A helical minibinder against a CheW-like domain

The starting design is a minibinder of 69 residues, whose two helices lie across a mostly stranded surface of a CheW-like domain-containing protein from Archangiaceae. All structures here are computed, and every change in binding is a model's estimate rather than a measurement.

Target sequence: MKILPLHDEPPEEARAELEERAAALRERPQEEDDVPTVWVAEFPVGSERCAIPLERMRAVLPLRGVTPLPLAPSHVLGLLRFEGRALSAHSLAALLGVRGWTRDPSVLVVVEDGVGGLVAFDCERVPIPRALPLSVVQEARKGEVLPPGEPPLRLLDVPALFAGEVDRVR

Starting design: MSYRSDEEVDEDLAEILETLEKMAELMYREGRTPRDRELLQKFAEIIANFARELLRERREERERRRRRR

A model of the two together, with the target as the first chain:
């Protein structure tokens, strides 16, 4: 014998009323008064939670086809061909000064570098998208976002990873 | 570094599924504006392309193994 939970009450009457009211409101949207949202792709880098704005994401690829560059800085994995272009691939752990991965990186994420080019990073896993309230992002200090009830999230500024050359990866 | 083990591919496929399930949830609960939906759809295409690449490579590697015996 099986026991199926019964719906205590079908919510269709309340849902229909809400849908009619929602439709009336949508007919004449006057302003963007919804909570502003920043969309990011989240992924780990070792023990840190990191993210990149979704709008910068271009591709996710298997971690292969990277040709090592002799004498390049230690954070440079090498060169990658992507859509007829050559772009550099980098170790995020090295760039961020993180002491290593919780597991070996398995993918490359290709992102816009903010100056008209593309760059790739190694990544431990396929990124997961999420929404962040704009207010939380605006209150970030040096890229550290503090979502309510969650551990800190490091929102990466891709141009700054290369343009801010004052301190190198430690 | 130009190849991946079967276990690594399986982990990537599981993570792709997790991401796609999250995408579906976000489209339902959070994708309120056309811009939000456009961003999420663009990312879904990125993930779908990655999945296709992994599966194509697995097929090709398995074909190579059969030819070598």

The binder's first helix follows target residues R125 to P129, with binder E15 and T19 hydrogen bonding to their backbone. The second helix lays F43, I46 and F50 along the target's stretch from L54 to P62. Where the helices turn, binder L26, E30, D36, L39 and L40 gather around target W39. Each variant is made from, and compared with, the best design so far, called the working design.

The first variant, with E to Q at position 18, R to E at 35 and E to D at 57, is predicted to match the starting affinity. Binder positions 18 and 35 lose their salt bridges to target R125 and E55, while the shorter D57 keeps its bridge to target R64. The lost pairs appear dispensable in this combination, but the starting design stays.

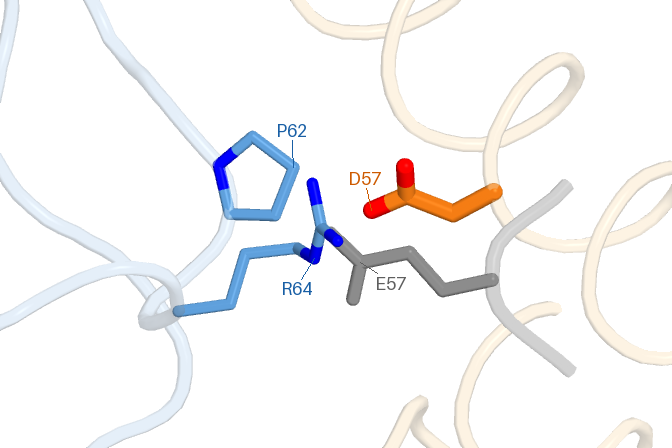
E to D at position 57 near target P62 and R64, with the old side chain gray, the new one orange and target residues blue. Throughout, dashed lines are the polar contacts of just the one model drawn; a bond that most other predictions lack is treated as absent in the text.

Changing E to H at position 30 tightens the binder's predicted hold. This residue, at the end of the first helix, still rests on target W39 and now also reaches target A131. A ring with little charge may suit the tryptophan better than a carboxylate does. H30 enters the working design.

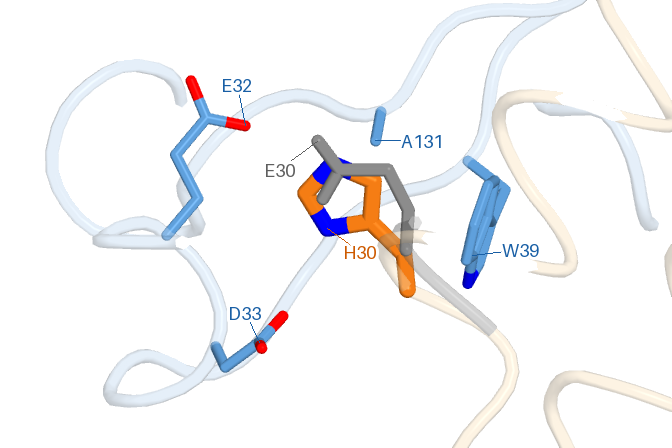
E to H at position 30, with target E32, D33, W39 and A131.

Together, M to F at position 23, Y to H at 28 and E to M at 57 seem to leave modelled affinity intact. Binder F23 only grazes target P129, on which the methionine packed, and position 28 stays clear of the target. Binder M57 keeps the packing on target P62 and R64 without the salt bridge, suggesting that charge is optional there. None is retained.

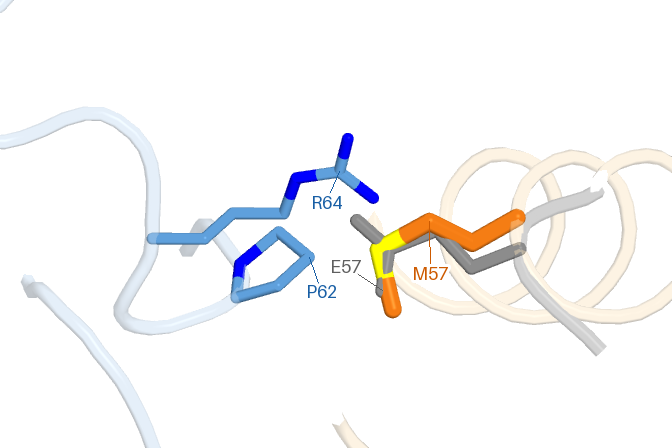
E to M at position 57, with target P62 and R64.

With I to T at position 16, L to I at 20 and F to L at 50, predicted binding improves. Binder T16 eases away from target V126, and position 20 makes no lasting contact. Binder L50 gives up target V107 but still covers V60, L61, P62 and V126, so an aliphatic side chain can serve this nonpolar patch. The contacts do not explain the gain, and all three mutations go forward together.

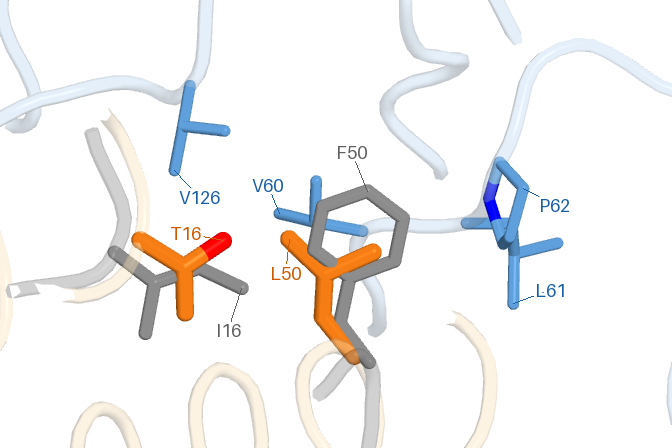
F to L at position 50 and I to T at 16, with the old binder overlaid on the new pose beside target V60, L61, P62 and V126.

The variant carrying E to D at position 15, K to H at 22 and F to L at 43 shows a predicted loss of affinity. Binder D15 forms salt bridges with target R103 and R125 but loses the hydrogen bond to the V126 backbone. Binder H22 packs on target I128 and P129 as the lysine did, whereas L43 no longer reaches target A41 or M57. The new charge pairs may not repay the thinner packing, and the set is dropped.

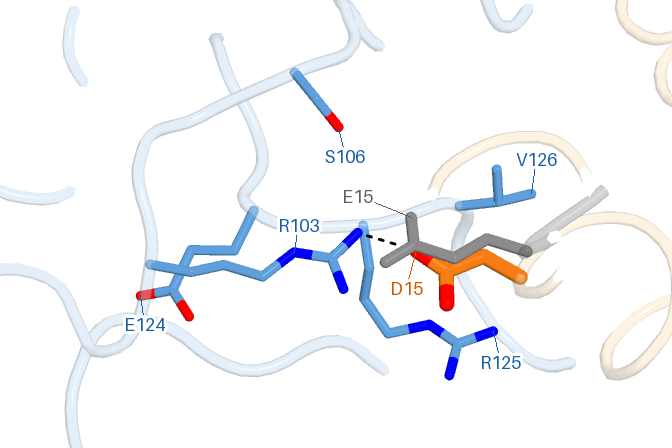
E to D at position 15, with target R103, R125 and V126.

Mutating T to G at position 19, R to Y at 32 and F to Y at 43 loosens the computed hold. Binder G19 loses the hydrogen bond to the backbone of target P127, and Y43 makes one there while losing target A41. Binder Y32 removes a positive charge from beside target R28. Glycine may weaken the helix, or the hydroxyl may be awkward in a nonpolar site. The working design stands.

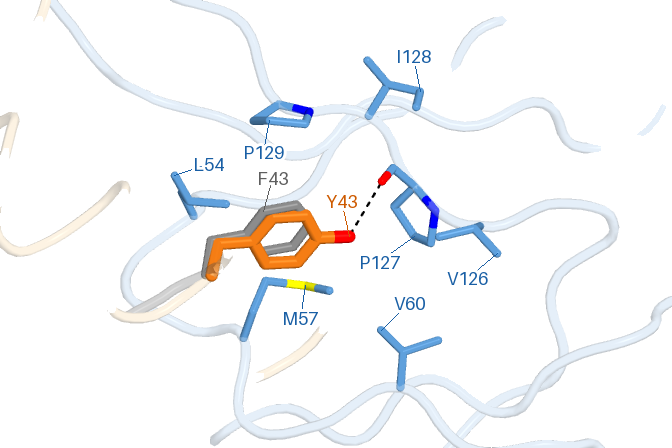
F to Y at position 43, with the old binder overlaid on the new pose beside target L54, M57, P127 and P129.

R to K at position 35, F to T at 43 and I to Y at 46 appear to diminish predicted affinity sharply. Binder position 35 is marginal before and after. Of the phenylalanine's partners, binder T43 retains only target L54, while Y46 loses target V60. The first helix also loses contacts with target P127 and I128. A disrupted hydrophobic centre is the likely cause, and the variant is rejected.

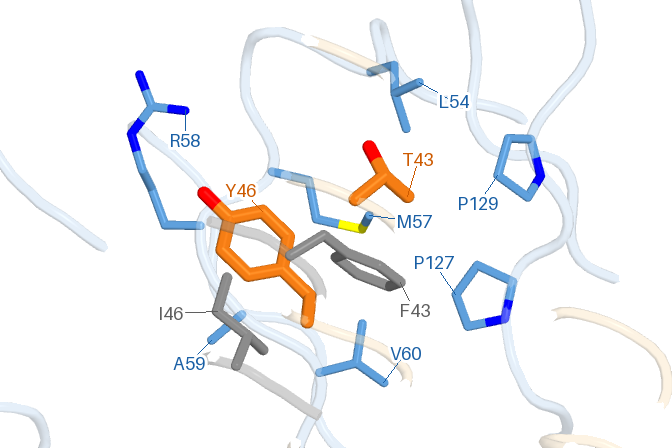
I to Y at position 46 and F to T at 43, with target L54, M57, R58, A59, V60 and P129.

With K to Y at position 22, K to F at 42 and E to D at 60, modelled binding suffers. Binder Y22 preserves the packing on target I128 and P129, and D60 loses a faint contact with target R64. Binder F42 leans on target R58 but cannot replace the lysine's hydrogen bonds to the backbone of target E55 and M57, which may account for the decline. These mutations are set aside.

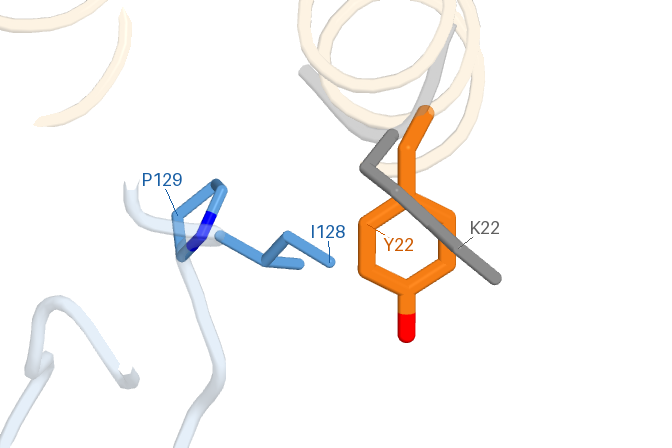
K to Y at position 22, with target I128 and P129.

The variant with only I to V at position 47 gives a predicted loss. The binder's isoleucine just brushes target V60 and V126, and valine has no steady contact. The missing methyl group may help fill the interface or brace the two helices. I47 stays.

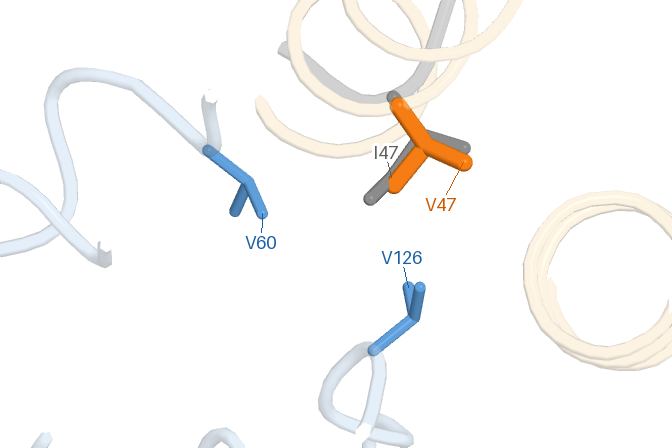
I to V at position 47, with target V60 and V126.

Changing E to A at position 15, I to V at 20 and R to N at 29 makes the predicted hold much looser. Binder A15 still touches target V126, but the backbone hydrogen bond and the packing on target R125 are gone. Positions 20 and 29 have no steady target contact either way, although valine and asparagine could destabilize the helix. The glutamate is the most visible casualty, and nothing is kept.

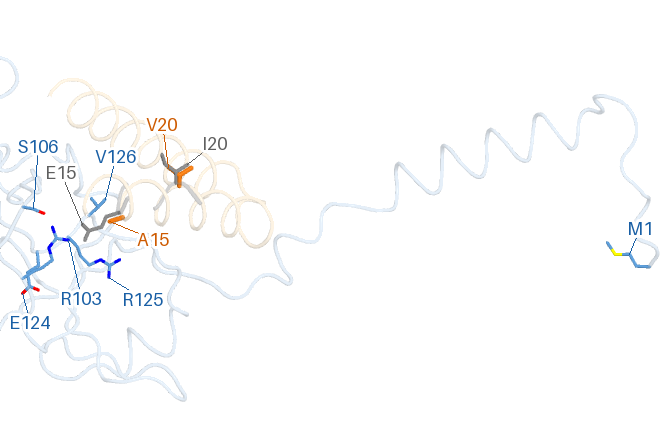
E to A at position 15 and I to V at 20, with target R103, R125 and V126.

M to Y at position 1, D to L at 12 and T to Y at 19 seem to reduce modelled affinity greatly. Binder Y1 loses a light touch on target L63, and L12 trades a hydrogen bond to target S106 for packing on V107. Binder Y19 spreads over target V126 to I128 without the threonine's hydrogen bond, and binder E15 loses its grip on target R125 and V126. The bulky ring may pry the first helix away. The variant is discarded.

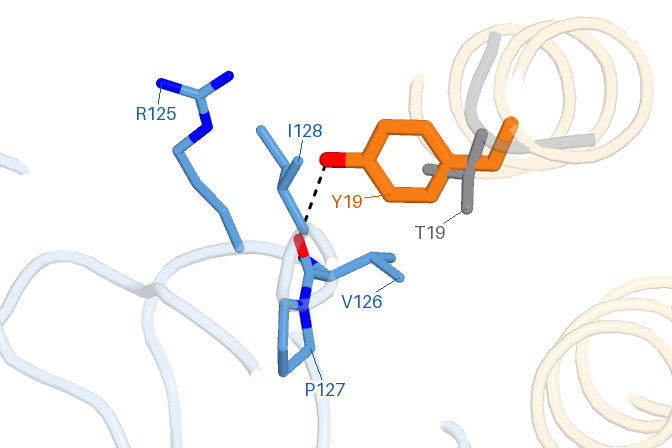
T to Y at position 19, with the old binder overlaid on the new pose beside target R125 to I128.

For R to L at position 4, predicted binding is essentially unaffected. This residue in the binder's opening loop exchanges a hydrogen bond to the backbone of target S106 for packing on P62 and S106. The exchange looks even, and the working design keeps its arginine.

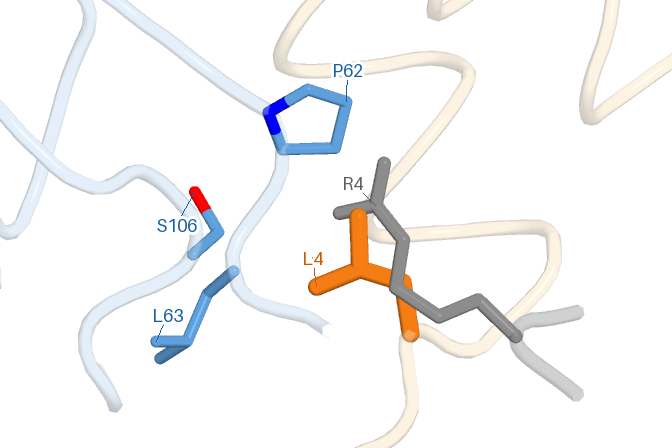
R to L at position 4, with target P62, L63 and S106.

A variant combining R to L at position 4, T to S at 19 and E to A at 57 gives predicted parity. Binder L4 packs as before, and S19 keeps the hydrogen bond to target P127 while touching I128. Binder A57 contacts target R64 without a salt bridge, again suggesting that the charge is expendable. The set is not adopted.

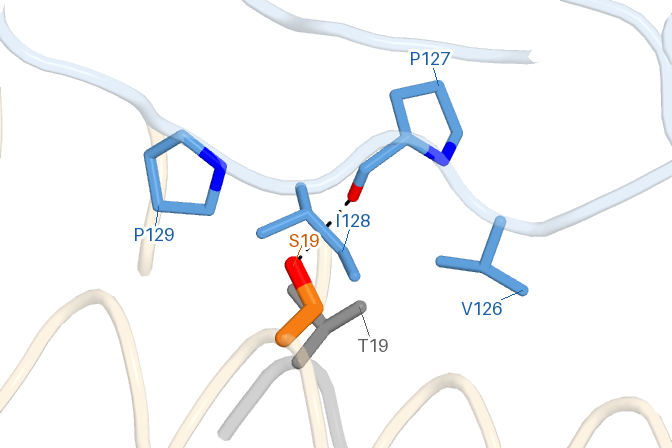
T to S at position 19, with target V126 to P129.

Changing E to A at position 18 loosens the modelled hold. The binder's glutamate packs on target I128, which alanine does not reach. Glutamine also lost this contact, in a combination with no net cost, so packing alone may not explain the result. E18 remains.

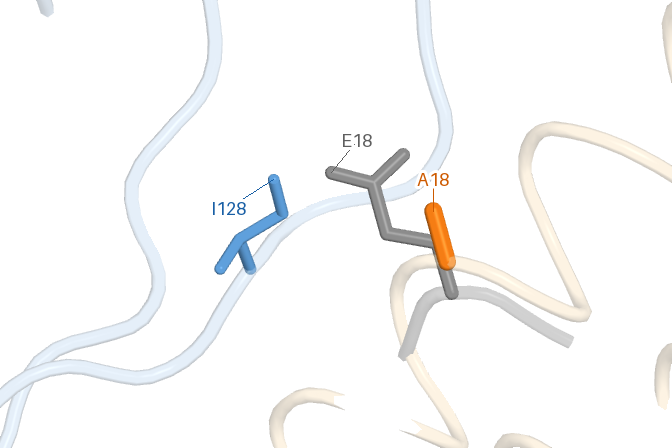
E to A at position 18, with target I128.

T to A at position 19, M to A at 23 and E to Y at 57 appear to enhance predicted affinity. Both binder alanines touch the target only lightly, near P129, and the hydrogen bond to target P127 disappears. Binder Y57 packs on target R64 without a salt bridge. The pose shifts, bringing binder F43 onto target I128 and L50 onto V107. Smaller side chains may let the helices settle differently, and the aromatic ring may suit the arginine, but the effects cannot be separated. This becomes the working design.

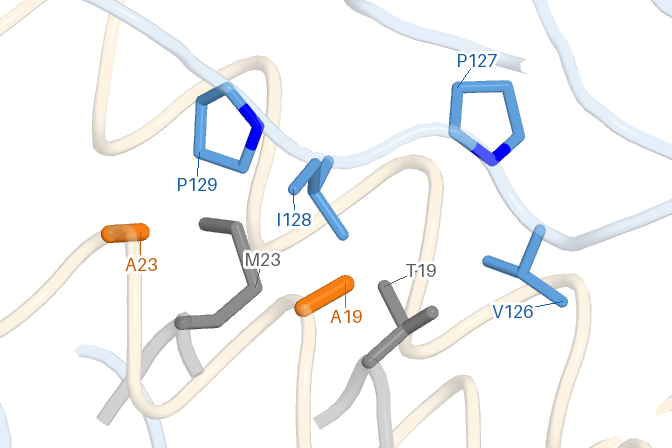
T to A at position 19 and M to A at 23, with target V126 to P129.

With S to P at position 2, E to T at 8 and E to Q at 53, computed binding is about unchanged. Binder P2 loses a slight contact with target L63, T8 gains one with S106, and Q53 packs on P62 as the glutamate did. Binder E60 loses its salt bridge to target R64. These peripheral changes are not carried forward.

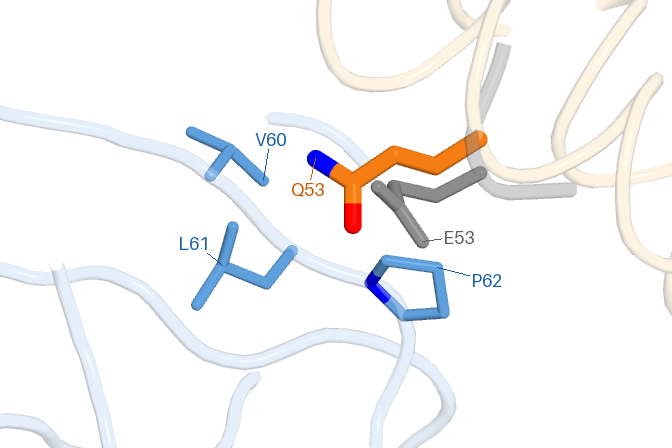
E to Q at position 53, with target V60, L61 and P62.

The variant with R to L at position 4, E to T at 8 and Q to T at 41 yields a predicted gain. Binder L4 gives up a hydrogen bond to the backbone of target P105 and packs on P62 and S106. Binder T8 skims target S106, and position 41 has no steady contact. L4 and T8 each appeared in neutral variants, so the benefit may depend on the combination, the shifted pose or T41. All three are kept.

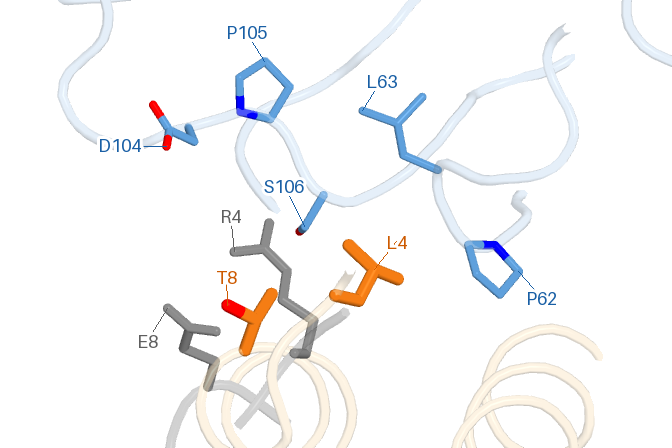
R to L at position 4 and E to T at 8, with target P62, P105 and S106.

Changing P to R at position 34 leaves the predicted hold neither tighter nor looser. Neither residue, at the start of the binder's second helix, makes steady contact with the target, and the proline stays.

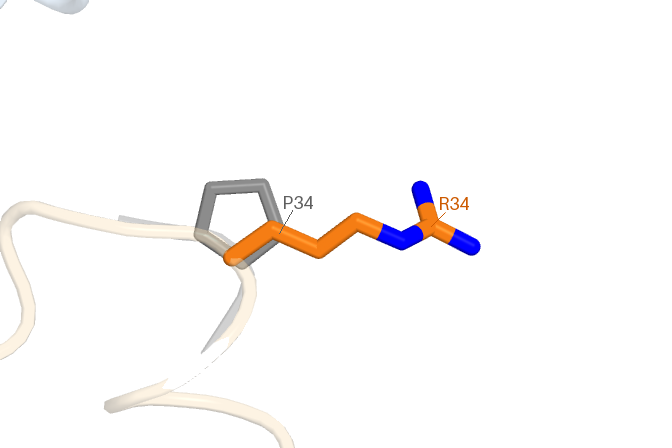
P to R at position 34, with no target residue close enough to be drawn.

The best design therefore carries L4, T8, T16, A19, I20, A23, H30, T41, L50 and Y57. It is predicted to bind far better than the start, with a confidently modelled interface.

Final design: MSYLSDETVDEDLAETLEAIEKAAELMYRHGRTPRDRELLTKFAEIIANLARELLRYRREERERRRRRR

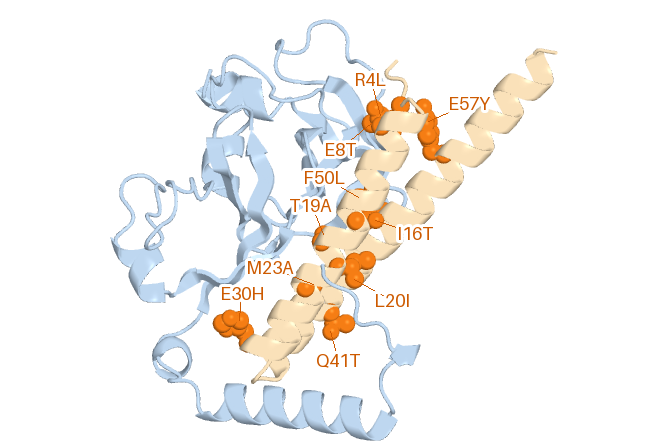
The final complex, with the target pale blue, the binder pale orange and the side chains that differ from the start as orange spheres.

Against this target, the predictions favor a hydrophobic ridge on the binder's second helix: F43 between target L54, M57 and P129, I46 along M57 to V60, and L50 over V60 to P62, supported by binder I47. Around target W39 they favor the binder's leucines and D36, with histidine rather than glutamate at 30. On the first helix they favor acidic D12 and E15 facing target R103, S106 and R125, with E15 long enough to bond to the V126 backbone, and a small residue other than glycine at 19. Binder position 57 tolerates varied side chains against target R64, and position 4 accepts leucine against P62.

The predictions argue against shortening binder E18 to alanine or I47 to valine, each costly alone. With less certainty, since these mutations came in groups, they also discourage replacing binder F43 or E15, placing tyrosine at 19 or 46, and removing the hydrogen bonding side chains at 12 and 42.